Researcher: The target is an IalB family protein from Candidatus Pelagibacteraceae: MFKKLHLKIVFLFFSIFLIQNVNSEESKNQPNSLTKQYRDWVYRCVNVNKKNQCEILQTLTINNTNIQFSFAFSNFINDENELKEVLNIITPLGINVQKKVELKFHKGTVVNLPITRCEVFGCVISLSNNSPDNAIVSLFNQIKDSMNKSIYFELSIDAFQKEPIVIKSSLQGFNNAYKELSKSRS

The starting design is a 70-residue minibinder: SLEAEIEKYKARLLKRGVPEEDIISLMMAYQRYASQRSGPEEADKLLVKMLKRYLDSVDRRRKKKKDDDD

Computed backbone of the complex, before any changes:
């Protein structure tokens, strides 16, 4: 009777220990973060330089490849204590950086965006309503309005092939993710 | 610390007139990239290197403009 009871206790203790170790490893490999799924969009907050920085994010992988795109929308408080927003699109490397990337919304506009710069992790398109250029602010607002009105958009990129690379992005959950983002202040 | 270095280079970039949204966009993109590959300390080291290179580029452009104006 004692031998059976000790064996069961030791077995339960091992199970608890393994669960705790898995949680510790996850904490080491990722910054302190909060995530919430809104259909095809993720609301996430991470600690960046001791500040809680939040974004809404969609990452797309082209089927049967390891080619990834990301779309991120975040906010921040600028030097004038105003709430501003930034759109960040990351494309794979190996694209034609001399051509603009096309966004075609289900409802709303077709827009063409220049690539801002390329980094080791991909080519970056950055757009914000914090720009002193009214044309850039207007373009940012046009994109945001189209994202709120549409259920999808298509992104087209020239990659030196016969046809452009086209990615279809779902906007299902964007409005709810954006509401969650709007409650957080960076 | 790495946090102090990030704030130092961020503040210097802002003082040189780099748009804050460009700094935010870069920092968030690097955080995503680094978190897929390594832990948070390695991500912060890469971020410091990136911000420093960006600052050096801005300072070279400012020095060139000053020399041309003089």
């Amino acid at each position: 009777m004692f031998k059976k009871l000790h064996l069961k206790i030791v077995f339960l203790f091992f199970s608890i220990f393994l669960i705790q170790n898995v949680n510790s490893e996850e904490s080491k490999n990722q910054p302190n973060s909060l995530t919430k799924q809104y259909r095809d969009w993720v609301y996430r907050c991470v600690n960046v330089n001791k500040k809680n920085q939040c974004e809404i994010l969609q990452t797309l992988t082209i089927n049967n490849t390891n080619i990834q795109f990301s779309f991120a929308f975040s906010n921040f408080i600028n030097d004038e204590n105003e709430l501003k927003e930034v759109l960040n699109i990351i494309t794979p490397l190996g694209i034609n950086v001399q051509k603009k990337v096309e966004l075609k919304f289900h409802k709303g506009t077709v827009v063409n965006l220049p690539i801002t710069r390329c980094e080791v992790f991909g080519c970056v398109i950055s757009l914000s309503n914090n720009s002193p250029d009214n044309a850039i602010v207007s373009l940012f607002n046009q994109i945001k309005d189209s994202m709120n009105k549409s259920i999808y958009f298509e992104l087209s990129i020239d990659a030196f092939q016969k046809e452009p690379i086209v990615i279809k992005s779902s906007l299902q959950g964007f409005n709810n993710a954006y509401k969650e983002l709007s409650k957080s202040r960076s | 610390s790495l946090e102090a270095e990030i704030e130092k280079y961020k503040a210097r970039l802002l003082k040189r007139g780099v748009p804050e949204e460009d700094i935010i966009s870069l920092m968030m993109a690097y955080q995503r990239y680094a978190s897929q590959r390594s832990g948070p300390e390695e991500a912060d080291k890469l971020l410091v290197k990136m911000l420093k290179r960006y600052l050096d580029s801005v300072d070279r452009r400012r020095k060139k403009k000053k020399d041309d104006d003089d």

Where does it sit?

Modeller: The binder's second helix lies across target strands bearing Glu55, Phe76 and Asn88, and reaches the loop at Phe121. Its first helix meets target Asn49 and Lys50. All structures and binding changes here are computed, not measured.

Researcher: Binder Glu21 touches target Phe76, Val86 and Ser128 and hydrogen-bonds to Asn130. Assume leucine takes its place. Is binding predicted to drop?

Modeller: Yes, sharply. No reliable pose emerges, so I can only infer that this position needs a polar tip.

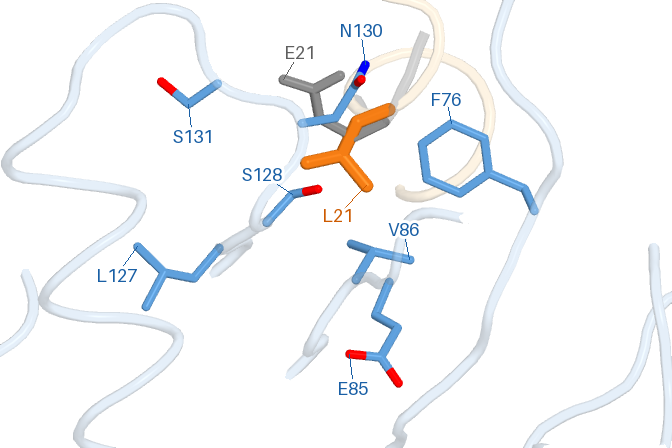
Leucine (orange) in place of Glu21 (gray), overlaid on the starting pose, near target Phe76, Val86 and Asn130 (blue). Here and below, any dashes link polar atoms that lie close in one sampled model; the discussion ignores those that don't recur across predictions.

Researcher: Binder Met28 rests against target Gln53 and Glu55. Characterise the outcome of alanine in its place.

Modeller: Impaired binding is predicted. Alanine makes no lasting contact, the binder shifts, and its first helix loses packing. Methionine's length probably helps seat it.

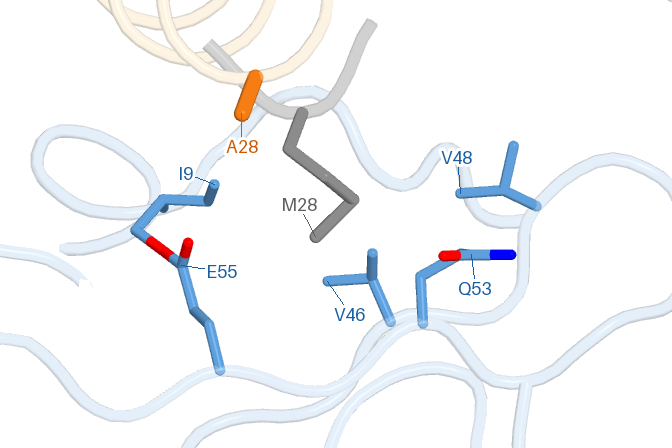
Alanine in place of Met28, near target Val46, Gln53 and Glu55.

Researcher: Binder Glu7 hydrogen-bonds to target Asn49, and binder Ala29 touches target Phe121. With aspartate in place of Glu7 and leucine in place of Ala29, do we lose affinity?

Modeller: No, predicted affinity is kept. In a shifted pose, aspartate loses the Asn49 contact while leucine adds target Ile90. The mutations might offset each other or both matter little.

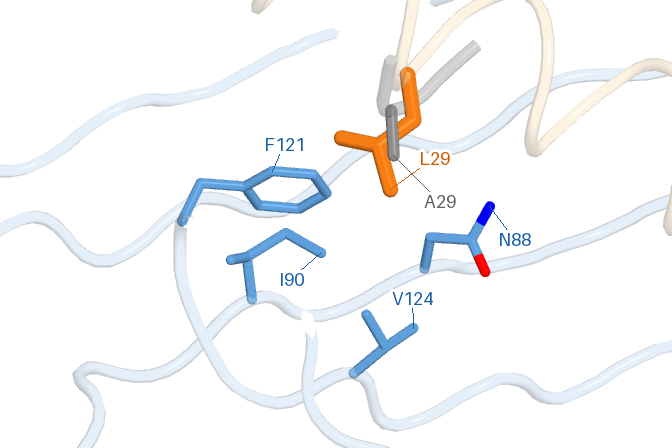
Leucine in place of Ala29, near target Ile90 and Phe121.

Researcher: Binder Glu20 touches target Phe76 and bonds to the backbone of Asp79, near that residue's negative charge. Does serine in its place make a better or worse binder?

Modeller: Neither; it stays comparable in the predictions. Serine only grazes target Phe76 and Asn130. Relief from repulsion may balance the lost contacts.

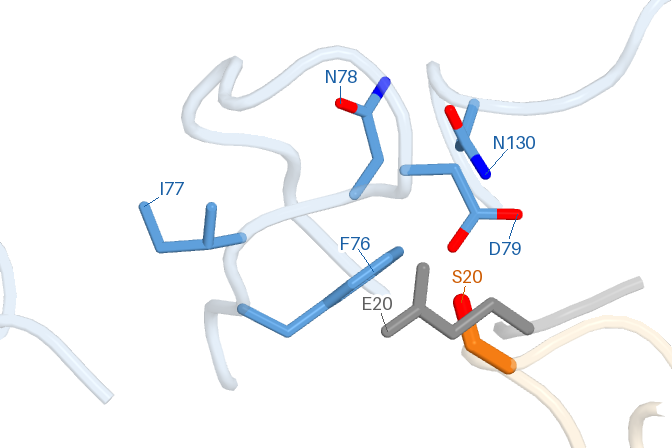
Serine in place of Glu20, near target Phe76, Asp79 and Asn130.

Researcher: Binder Ser25 hydrogen-bonds to target Asn88. Is glycine in its place predicted to strengthen or weaken binding?

Modeller: Predicted to strengthen it, so this variant becomes the running best. Glycine bonds to Asn88 through its backbone, and the pose shifts, bringing binder Glu21 against target Lys84 and binder Ile24 against target Gln53. Removing the side chain may let the helix settle closer.

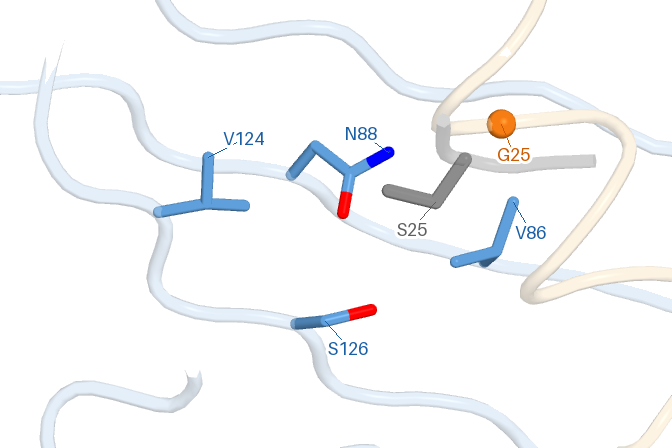
Glycine in place of Ser25, near target Val86 and Asn88.

Researcher: Binder Tyr30 now leans on target Phe121. Assume leucine replaces it. Is binding predicted to drop?

Modeller: Yes, it is predicted to drop. Leucine still touches Phe121, but the binder moves and contacts elsewhere rearrange, which may be the cost.

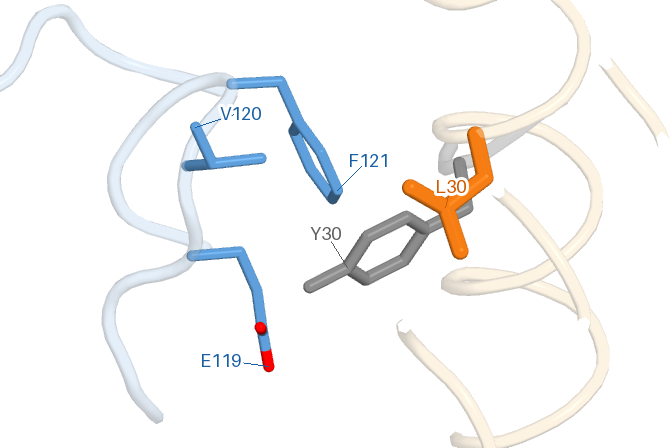
Leucine in place of Tyr30, near target Glu119, Val120 and Phe121.

Researcher: Binder Glu21 now nestles among target Phe76, Lys84, Glu85, Val86 and Ser128, bonding to the Asn130 backbone. Characterise the outcome of isoleucine there.

Modeller: Greatly impaired binding is predicted. Isoleucine keeps only Phe76 and Val86. Like leucine, it has no side-chain group for hydrogen bonding, suggesting that hydrophobic packing cannot replace glutamate's reach and polarity.

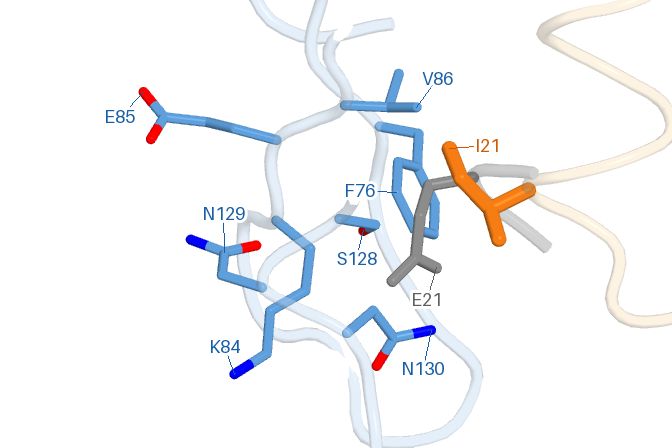
Isoleucine in place of Glu21, near target Phe76, Lys84, Val86 and Asn130.

Researcher: Binder Glu20 still touches target Phe76. With glutamine in its place, do we lose affinity?

Modeller: No, modelled affinity holds level, and the running best stands. Glutamine retains Phe76 and bonds to the backbone of target Ile77. As with serine, the charge seems dispensable.

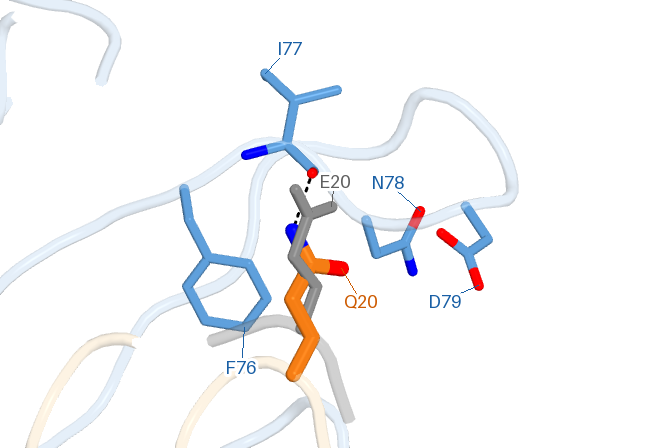
Glutamine in place of Glu20, near target Phe76 and Ile77.

Researcher: Binder Asp22 hydrogen-bonds to target Ser128. Would serine in its place make a better or worse binder?

Modeller: A worse one, by prediction. Serine loses that bond and merely brushes target Ser126. It is probably too short to engage either hydroxyl well.

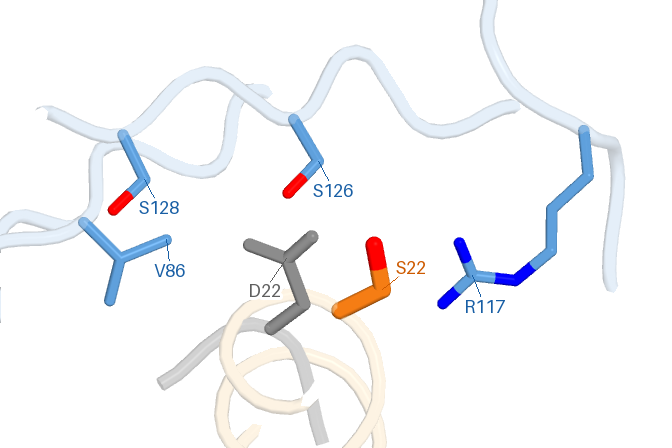
Serine in place of Asp22, near target Ser126 and Ser128.

Researcher: Tyr54, on the binder's third helix, lies against target Arg117. Is arginine in its place predicted to strengthen or weaken binding?

Modeller: Predicted to weaken it. The contact persists, but now pairs two positive charges, which likely repel.

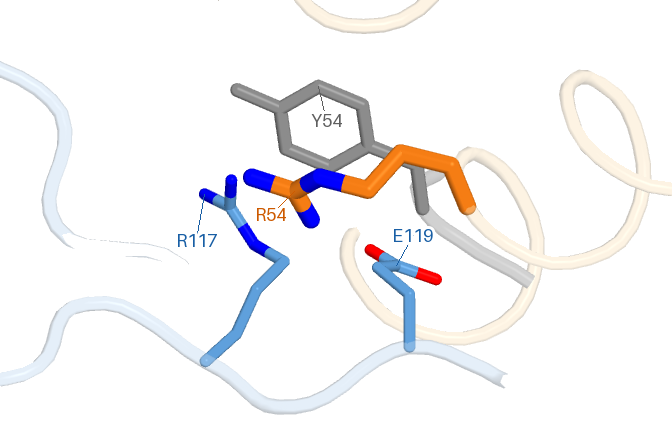
Arginine in place of Tyr54, near target Arg117 and Glu119.

Researcher: Assume histidine in place of binder Ala29, which touches target Phe121. Is binding predicted to drop?

Modeller: Yes, steeply. Histidine reaches target Ile90 as well as Phe121, while binder Tyr33 loses target Val120. Leucine is tolerated here in the earlier paired variant, so burying a rigid, polar ring may matter more than size alone.

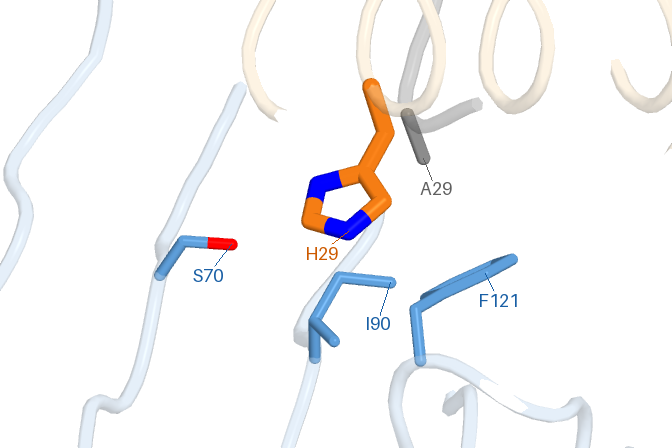
Histidine in place of Ala29, near target Ser70, Ile90 and Phe121.

Researcher: Binder Gln31 hydrogen-bonds to target Arg44 and touches Val46. Characterise the outcome of tyrosine in its place.

Modeller: The prediction is impaired binding. Tyrosine covers target Val46 and Val48, but that packing apparently cannot repay the lost Arg44 bond and the contacts disturbed elsewhere.

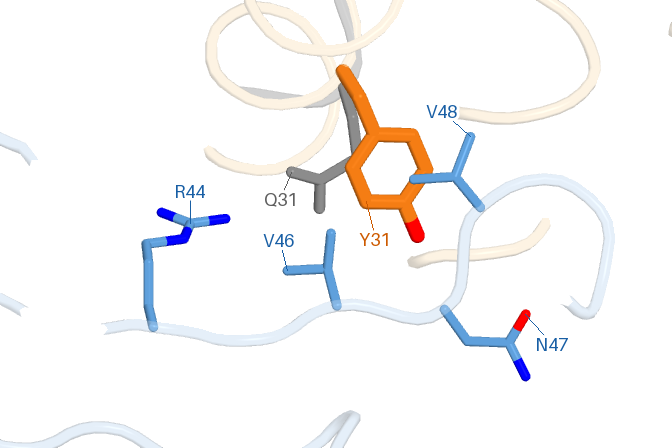
Tyrosine in place of Gln31, near target Arg44, Val46 and Val48.

Researcher: Binder Leu26 only skims target Asn88, Arg117, Glu119 and Phe121. With glutamine in its place, do we lose affinity?

Modeller: No, we gain predicted affinity, and this mutation joins Gly25 in the running best. Glutamine hydrogen-bonds to target Arg117 and fits against it and Val124. An amide seems better suited to this partly charged patch.

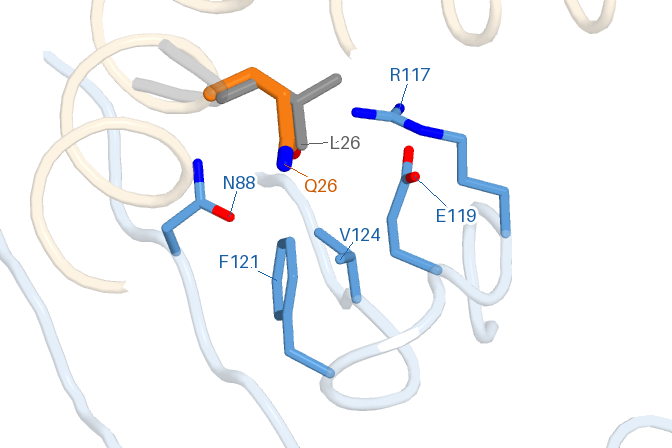
Glutamine in place of Leu26, near target Arg117 and Val124.

Researcher: Binder Glu3 touches target Lys50. Binder Arg32 forms a salt bridge with target Glu55 and contacts Leu57 and the like-charged Arg44. Do leucine in place of Glu3 and lysine in place of Arg32 make a better or worse binder?

Modeller: A far worse one is predicted, with no dependable pose to explain why. Lysine may fail to reproduce arginine's reach and hydrogen bonding, but either mutation could be responsible.

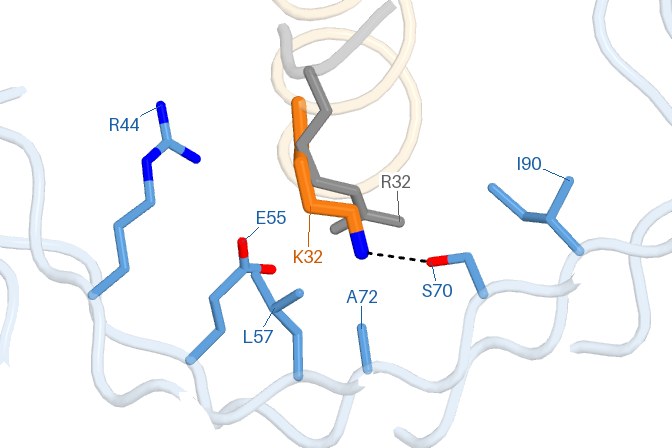
Lysine in place of Arg32, near target Arg44, Glu55 and Leu57.

Researcher: Binder Tyr30 now bonds to target Glu119 and touches Phe121, while binder Ser57 hardly reaches target Arg117. Are glycine in place of Tyr30 and glutamate in place of Ser57 predicted to strengthen or weaken binding?

Modeller: Predicted to strengthen it, and both enter the running best. Glycine scarcely meets Phe121, while glutamate forms a salt bridge with Arg117. Binder Ala29 gains target Ile90, and binder Met50 gains target Glu119. The charge pair plausibly helps, and glycine may leave room that leucine does not, but their effects cannot be separated.

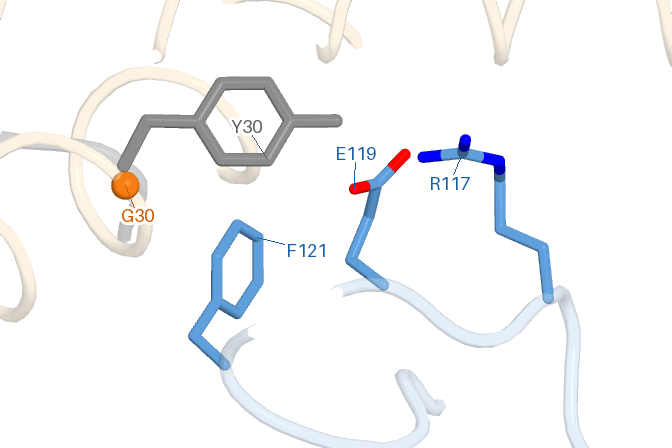
Glycine in place of Tyr30, near target Arg117, Glu119 and Phe121.

Researcher: Which design is best overall?

Modeller: The one carrying Gly25, Gln26, Gly30 and Glu57. It has a confidently modelled interface and is predicted to bind far better than the start: SLEAEIEKYKARLLKRGVPEEDIIGQMMAGQRYASQRSGPEEADKLLVKMLKRYLDEVDRRRKKKKDDDD

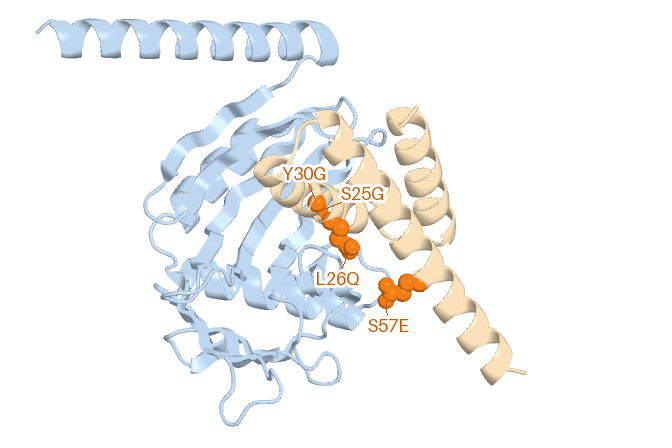
The final complex, with the target pale blue, the binder pale orange and the changed side chains as orange spheres.

Researcher: What does this target want from a binder?

Modeller: The predictions favor a close-fitting second helix with well-placed polar groups. That means binder Glu21 reaching the target's Asn130 loop, Asp22 by target Ser126 and Ser128, Gln26 at target Arg117, and Gln31 at target Arg44. Among these, they favor glycine at binder position 25, a long methionine at 28 and a nonpolar residue at 29. Position 20 tolerates neutral polar replacements.

With less certainty, since the evidence comes from paired mutations, they favor binder Arg32 against target Glu55, and binder Gly30 together with Glu57, which faces target Arg117. They disfavor leucine or isoleucine at binder position 21, shortening 22 or 28, histidine at 29, leucine at 30, tyrosine at 31, and a positive charge at 54 beside target Arg117.